# Mutating a minibinder against N-(5'-phosphoribosyl)anthranilate isomerase

The target is N-(5'-phosphoribosyl)anthranilate isomerase from *Ferroacidibacillus organovorans*.

Target sequence: MTHVKLCGLMCEQDVAVADALQADYIGFVLADSRRRVSVKDVVEWLKRVKPVHSRPVFVTVNPDLDEIVRMAQETGIHHIQLSGEETPEFCLEARRQGLIIWKAIGIGDSCDIERINRYRAAVDALLLDTKRAGTHGGTGETFPWSLIPACLENAQGTPLFIAGGLTPSGVARLLATHRVHGVDVSSGIESDGQKDPAKMREFVHEVRRIDRVSG

Starting binder sequence: MTLAERLGWDPDQEPPRELRSIRDPIEASRVERLKRALREARARGDAAEARRVRAEADAFFRAIGLDRL

Folding the sequences together gives this model.
Amino acid sequence: MTHVKLCGLMCEQDVAVADALQADYIGFVLADSRRRVSVKDVVEWLKRVKPVHSRPVFVTVNPDLDEIVRMAQETGIHHIQLSGEETPEFCLEARRQGLIIWKAIGIGDSCDIERINRYRAAVDALLLDTKRAGTHGGTGETFPWSLIPACLENAQGTPLFIAGGLTPSGVARLLATHRVHGVDVSSGIESDGQKDPAKMREFVHEVRRIDRVSG
Amino acid sequence: MTLAERLGWDPDQEPPRELRSIRDPIEASRVERLKRALREARARGDAAEARRVRAEADAFFRAIGLDRL
Repeated sequence: MTHVKLCGLMCEQDVAVADALQADYIGFVLADSRRRVSVKDVVEWLKRVKPVHSRPVFVTVNPDLDEIVRMAQETGIHHIQLSGEETPEFCLEARRQGLIIWKAIGIGDSCDIERINRYRAAVDALLLDTKRAGTHGGTGETFPWSLIPACLENAQGTPLFIAGGLTPSGVARLLATHRVHGVDVSSGIESDGQKDPAKMREFVHEVRRIDRVSG
Repeated sequence: MTLAERLGWDPDQEPPRELRSIRDPIEASRVERLKRALREARARGDAAEARRVRAEADAFFRAIGLDRL
């Protein structure tokens, strides 16, 4: 079964829609971004929606370790995505302190696959995104899917999510040829800079449909 | 008594019901990795690593709320 992460949620309604669609993970960006939200707002939305399916994930870039440990203790949200230059050693220490760590790795060509080897034992999940100059992923463009078999081999069973430019139609093409632990989407479910419930539904539906056929 | 001991967690035995009921696949994967790591440390006789793995397991079980059962 392919897991679905809907990322960059920006309001209470986004949370409610995602949980109703049974998204496995919902991402909230705390780093500098047009999708940035505050921890206080996220906690309020979660208290009101009370999701029963979706697991919240805080998305961060180069955070202070003591701060994210304290944040997790105060909020009860222990899934942290690290999307910066955090080292494997940082990831290991964060896990030792009880955090559940996702590491985003930018993939542009086969040279980038070696980073998977360095992180696979240090994290709980890998998230592969498009590598672009001056960015850390999330640009809406796809990375070369021909590299996915090598990425899976190098992950050696560590859960691996494919991100970067996915759309409802794109995820169907991806899953027709590749079996991965999960998929992550942000801009591909948006209209005019806001999450679009119809696109969110279409994305989740396509993933679930392909899982039933490929079964 | 550590949380792992209270739950009856032992990598060489059937997991307690609380751990089998974990619905998040990433969290479930972490449990399996902790189990494997502890088993491997024990097989090597690496007591320091075994203690580190047990402490990590305890922190993780508390993080996912098993201390509140």

Every structure described here, and every gain, loss or neutral effect, is computed rather than measured.

## D24S

Binder D24, in the loop before helix 3, hydrogen-bonds to target Y25 and rests against Y25 and R55. In the prediction, the D24S variant looks like a worse binder than its parent, the starting design.

Serine keeps the hydrogen bond but loses the packing against Y25. Removing a negative charge beside R55 probably costs something too.

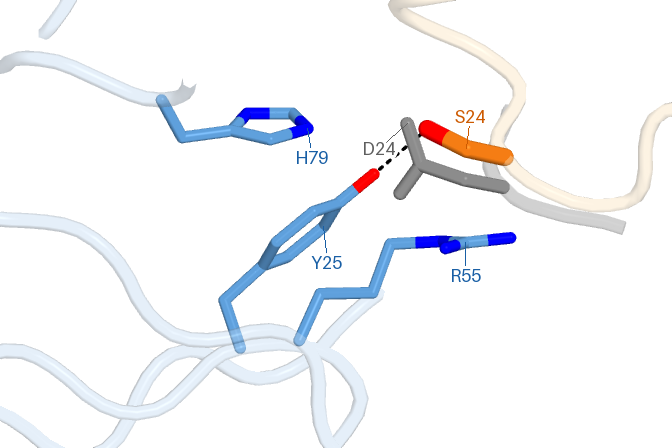
D24S near target Y25, R55 and H79, with the old side chain gray, the new one orange and target residues blue. Only one of the repeated predictions is pictured each time, with dashes for its possible hydrogen bonds; some don't hold up in repeat predictions, and the text doesn't count them.

## E56Q

Binder E56, on helix 4, lies against target R96. E56Q is predicted to make the design bind worse, so the parent stays.

Glutamine has nearly the same shape and still touches R96, which suggests that glutamate's charge is what suits this neighbor.

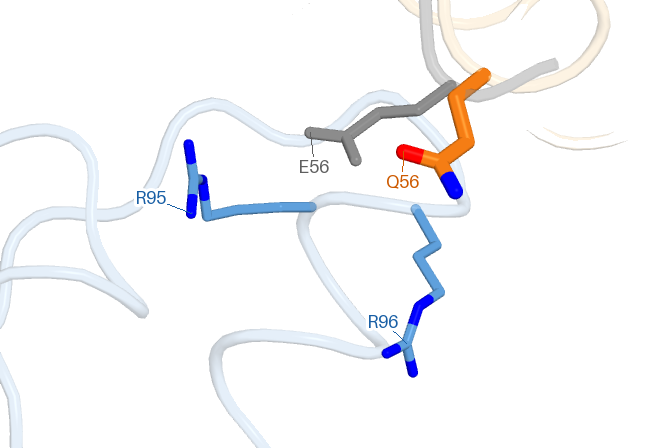
E56Q beside target R95 and R96.

## D24K+R33F

This variant reverses the charge of binder D24, next to target Y25 and R55. It also replaces R33 on helix 3, which hydrogen-bonds to target T158 and the backbone of R120 and V123. With D24K+R33F, predicted affinity falls sharply.

No reliable bound structure emerges. Lysine may be repelled by R55, and a phenyl ring cannot make arginine's hydrogen bonds, but the two effects cannot be separated.

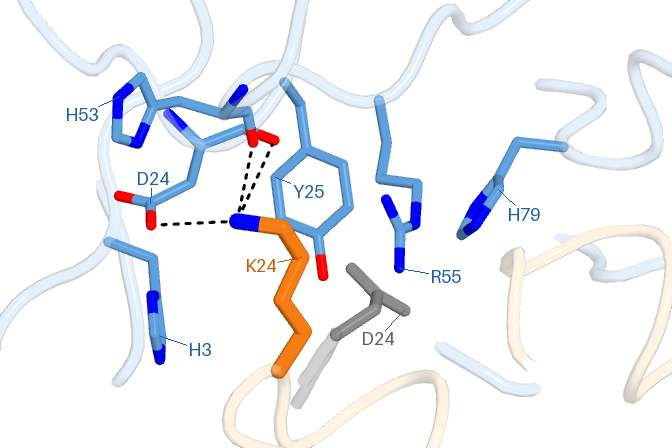
The binder's D24K mutation, with target residues including Y25, R55 and H79.

## D24I

Here a branched hydrophobic residue replaces binder D24, the hydrogen-bond partner of target Y25. Owing to D24I, the modelled complex weakens.

Isoleucine touches target Y25 and R55 but offers neither hydrogen bond nor charge. Together with D24S, this suggests that aspartate's combination of polarity, charge and fit matters.

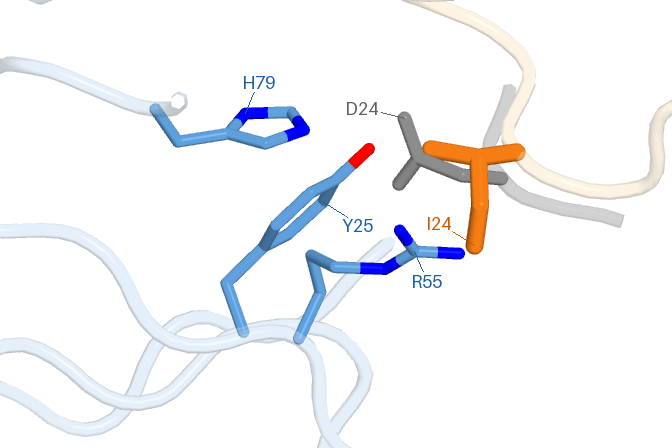
D24I beside target Y25, R55 and H79.

## R30W

Binder R30, on helix 3, forms a salt bridge with target D124 and a hydrogen bond to the L99 backbone, while lying close to the similarly charged R95. The R30W variant looks like a far worse binder than the parent in the prediction.

It cannot be placed on the target with confidence. A bulky, neutral ring probably fits poorly here, and it cannot pair with the charge of D124.

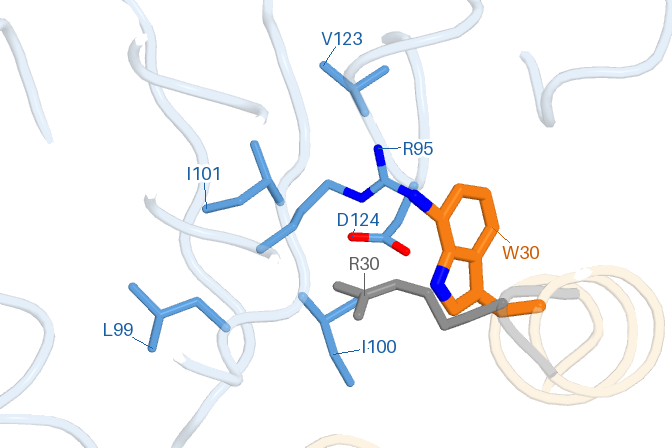
R30W among target R95, L99, I100 and D124.

## G8Y

Binder G8 sits in a loop with no lasting contact to the target. G8Y is expected to make the design bind about as before, and is not carried forward.

Tyrosine does not engage the target either, which likely explains why so large a change does so little.

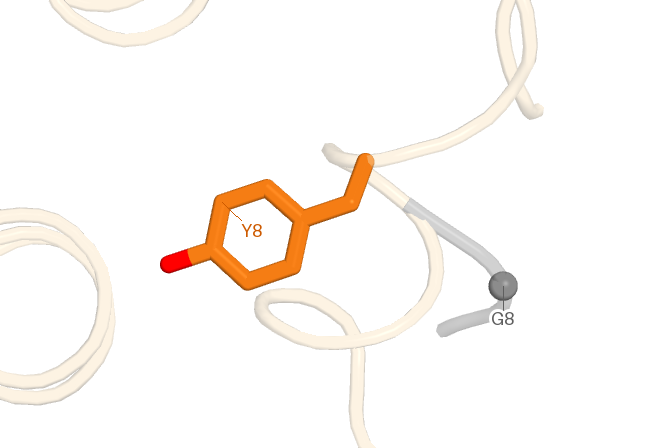
G8Y, with the old binder laid onto the new pose and no target residue close enough to draw.

## E56K

This mutation makes binder E56, the neighbor of target R96, positive. With E56K, affinity is expected to drop steeply.

There is no trustworthy complex to inspect, but the series is informative: negative ranks above neutral, and neutral above positive. Attraction to R96 turning into repulsion would explain that order.

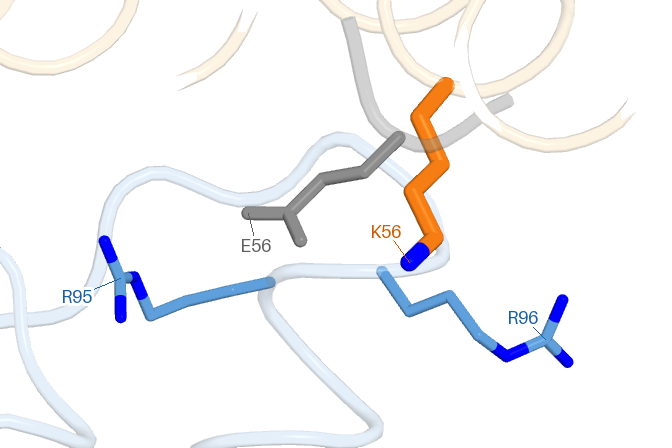
E56K near target R95 and R96.

## P25F+I26M

At the start of helix 3, binder P25 touches target H3, while binder I26 nestles among target Y25, H79, D124 and P159. With P25F+I26M, the complex is predicted to stay about as strong as before, and the parent is retained.

Phenylalanine reaches target H3, Y25, P159 and F161, and methionine meets Y25, I100, W102, D124 and A125. The wider contact brings no clear benefit. Losing a rigid proline might offset it, though neither mutation is tested alone.

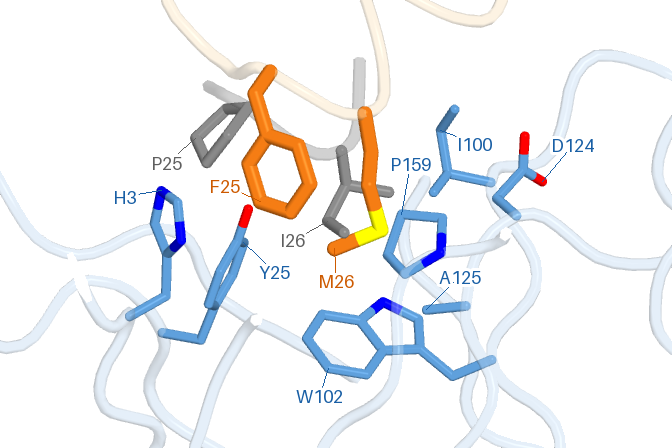
P25F+I26M with target residues including H3, Y25, W102 and P159.

## D24A+A59N

This variant trims binder D24, beside target Y25 and R55, and enlarges A59 on helix 4, which only grazes target R96, Q97 and G98. Computationally, D24A+A59N looks like a much worse binder than the parent.

Asparagine gains a hydrogen bond to the R96 backbone, while alanine loses Y25 altogether. The result fits the other losses at binder position 24, although A59N may contribute.

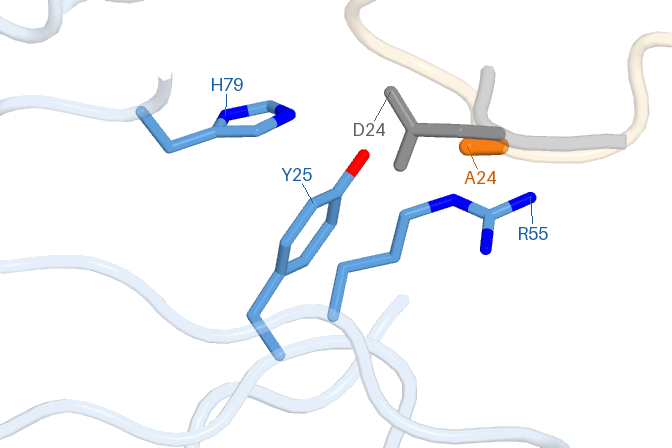
D24A beside target Y25, R55 and H79.

## R30N+F60S

Two large binder residues shrink: R30, which pairs with target D124, and F60 on helix 4, which leans on target I100. R30N+F60S is predicted to make the design bind worse.

Asparagine still touches D124, but without the salt bridge or the bond to the target's L99 backbone. Serine leaves I100 and merely brushes target G98. Either loss could account for the decline.

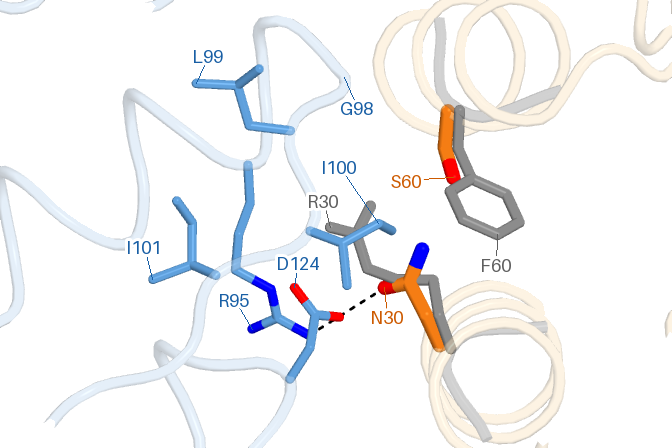
R30N+F60S near target G98, L99, I100 and D124.

## S29R+R33S

On helix 3, binder S29 scarcely reaches target P159. Binder R33 hydrogen-bonds to target R120, V123 and T158, but sits near the positive R95. With S29R+R33S, predicted affinity increases, and this variant becomes the parent.

The new R29 lies along P159 and hydrogen-bonds to the backbone of target G157, while S33 makes no stable contact. Binder I26 also gains target I100 and F161 in place of H79, and binder E27 gains a hydrogen bond to target H78. The benefit may come from these contacts, from less repulsion near R95, or both.

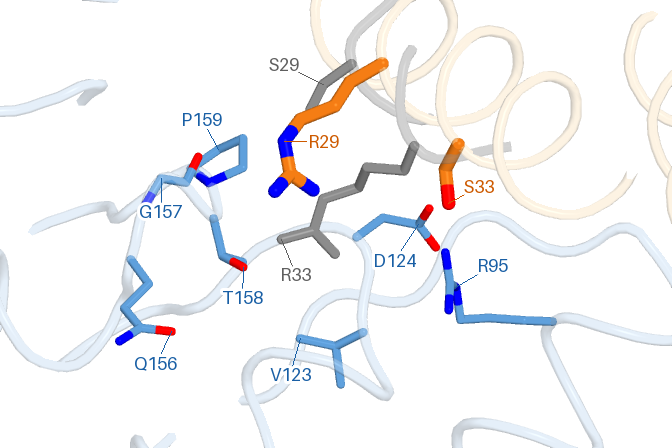
S29R+R33S with target residues including R95, G157, T158 and P159.

## R30S+F60L

In the new parent, binder R30 pairs with target D124 and hydrogen-bonds to the backbone of R95 and L99. Binder F60 covers target G98 and I100. Owing to R30S+F60L, the computed complex weakens, and the pair is dropped.

Serine hydrogen-bonds to D124 but gives up the salt bridge and backbone bonds, while leucine touches only I100. Binder D24 also loses polar links to target R55 and H79. The smaller side chains probably cannot span this surface as well.

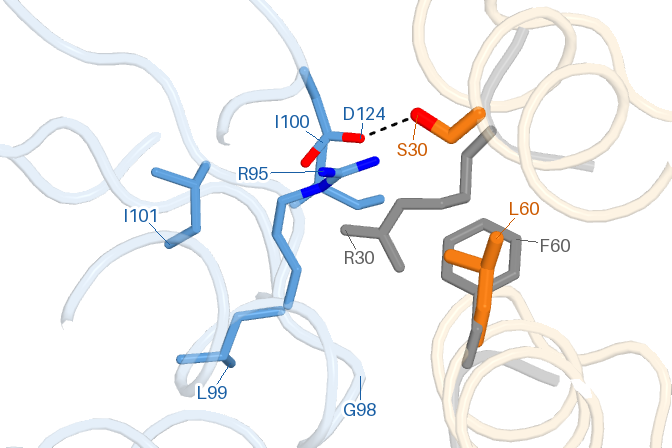
R30S+F60L near target R95, G98, I100 and D124.

## A63S

Binder A63, on helix 4, fits against target H78 and G98. In the prediction, the A63S variant looks neither better nor worse than the parent, and it is not kept.

Serine adds a hydrogen bond to the G98 backbone but loses contact with H78, plausibly an even trade.

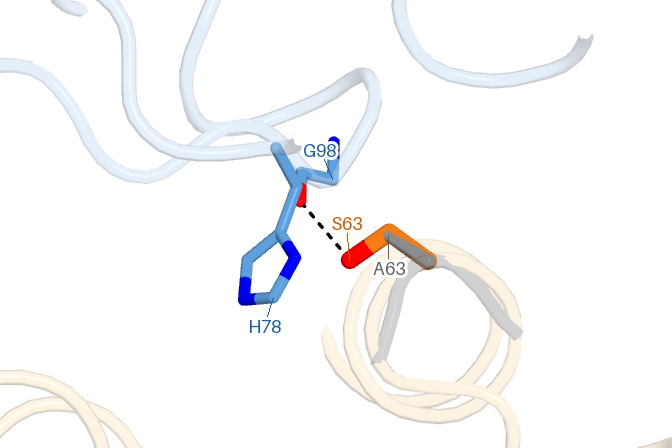
A63S beside target H78 and G98.

## R17E

Binder R17, on helix 2, has no persistent partner on the target. R17E is predicted to leave binding much the same, so arginine stays.

Glutamate finds no partner either. This charge reversal is probably too far from the interface to matter.

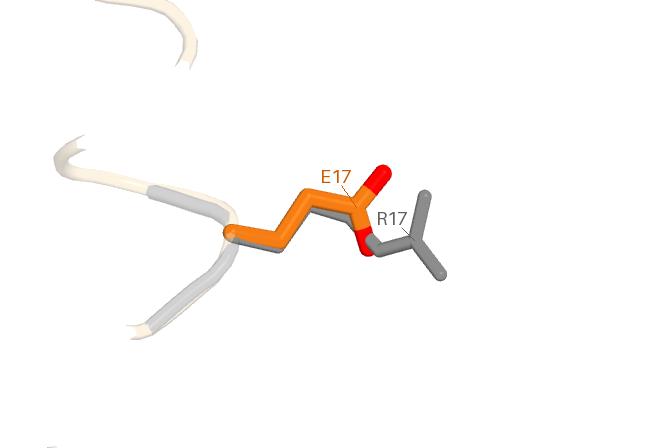
R17E, with no target residue near enough to show.

## A4V

Binder A4 lies on helix 1 and makes no sustained contact with the target. With A4V, affinity is expected to increase, and the variant becomes the parent.

Valine also stays off the target, and the only interface change is a lost salt bridge between binder D24 and target R55. The contacts do not explain the gain. An effect on the binder's own packing is one possibility.

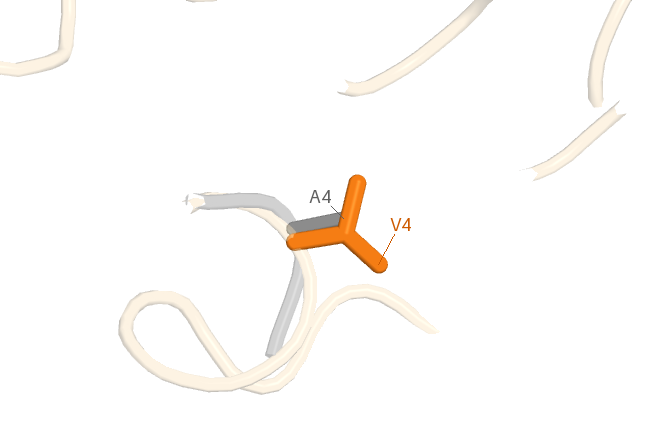
A4V, with no target residue within drawing range.

## F60Y

This mutation adds a hydroxyl to binder F60, whose ring rests on target G98 and I100. Owing to F60Y, the complex is predicted to weaken, so phenylalanine remains.

Tyrosine keeps I100 but loses G98. The hydroxyl may shift the ring or be costly to bury. Serine and leucine also appear in poorer variants, though always alongside a mutation of binder R30.

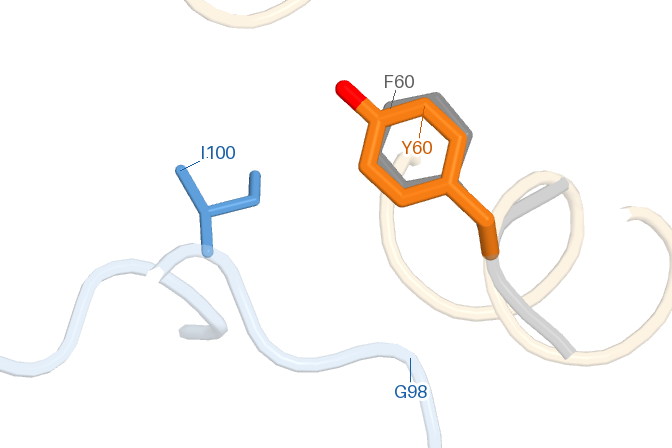
F60Y beside target G98 and I100.

## E27Y

Binder E27, on helix 3, forms a salt bridge with target R55, hydrogen-bonds to H78 and H79, and touches I100. The modelled E27Y variant looks like a worse binder than the parent and is set aside.

Tyrosine preserves the H79 bond and the contacts with R55 and I100, but loses the salt bridge and the H78 bond. Binder D24 now pairs with R55, apparently without making up the difference.

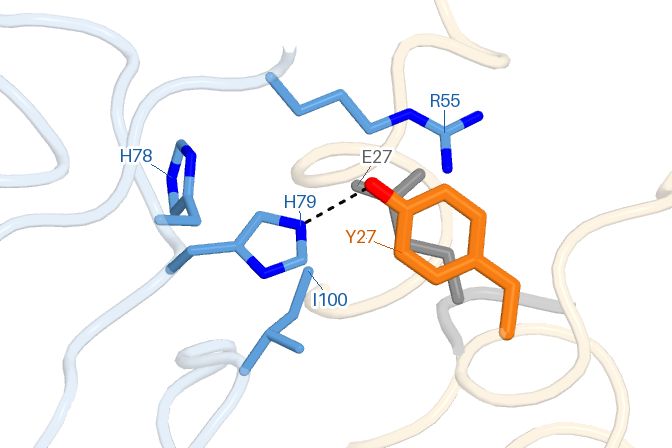
E27Y among target R55, H78, H79 and I100.

## R30E

This mutation reverses the charge of binder R30, which links target D124 with the backbone of R95 and L99. R30E is predicted to make the design bind far worse, and the parent stands.

No dependable binding geometry is found. Although target R95 might seem to invite an acid, glutamate would probably repel D124 and cannot donate the backbone hydrogen bonds. Every variant that replaces this arginine fares worse.

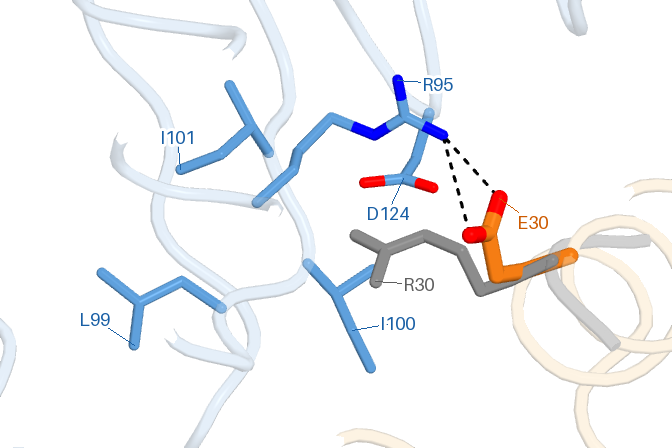
R30E near target R95, L99, I100 and D124.

## The resulting design: A4V+S29R+R33S

The best design carries A4V+S29R+R33S. It is predicted to bind far better than the starting design, and its interface is modelled with confidence.

Final binder sequence: MTLVERLGWDPDQEPPRELRSIRDPIEARRVESLKRALREARARGDAAEARRVRAEADAFFRAIGLDRL

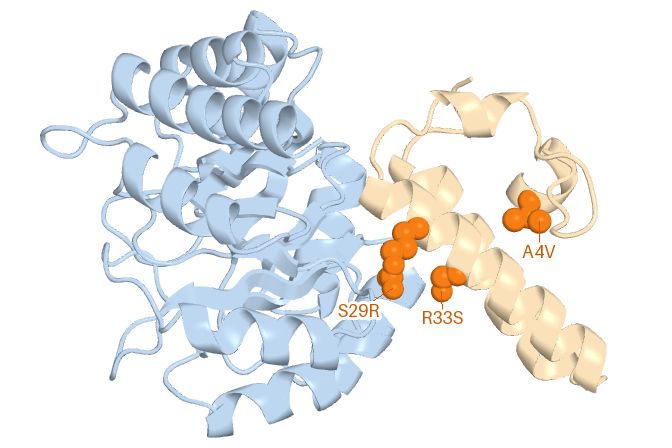
The whole final complex, with the target pale blue, the binder pale orange and side chains that differ from the start as orange spheres.

## What this target wants from a binder

The predictions favor an interface carried by helix 3, the loop before it and helix 4, with charges matched to their neighbors. They prefer aspartate at binder position 24 for target Y25 and R55, glutamate at 27 for target R55, H78 and H79, and glutamate at 56 beside target R96. Position 30 calls for arginine, which reaches both target D124 and the nearby backbone.

Hydrophobic side chains complete the fit: binder I26 in the patch around target Y25, I100 and F161, and binder F60 over target G98 and I100. Alanine and serine serve about equally at 63. Arginine at 29 and serine at 33 are favored as a pair, and valine at 4 helps for reasons the contacts do not reveal.

The predictions argue against removing the charges at binder positions 24, 27, 30 and 56, and especially against reversing those at 30 or 56. They also disfavor tryptophan at 30 and tyrosine at 60, and suggest that extra contacts alone do not ensure higher predicted affinity.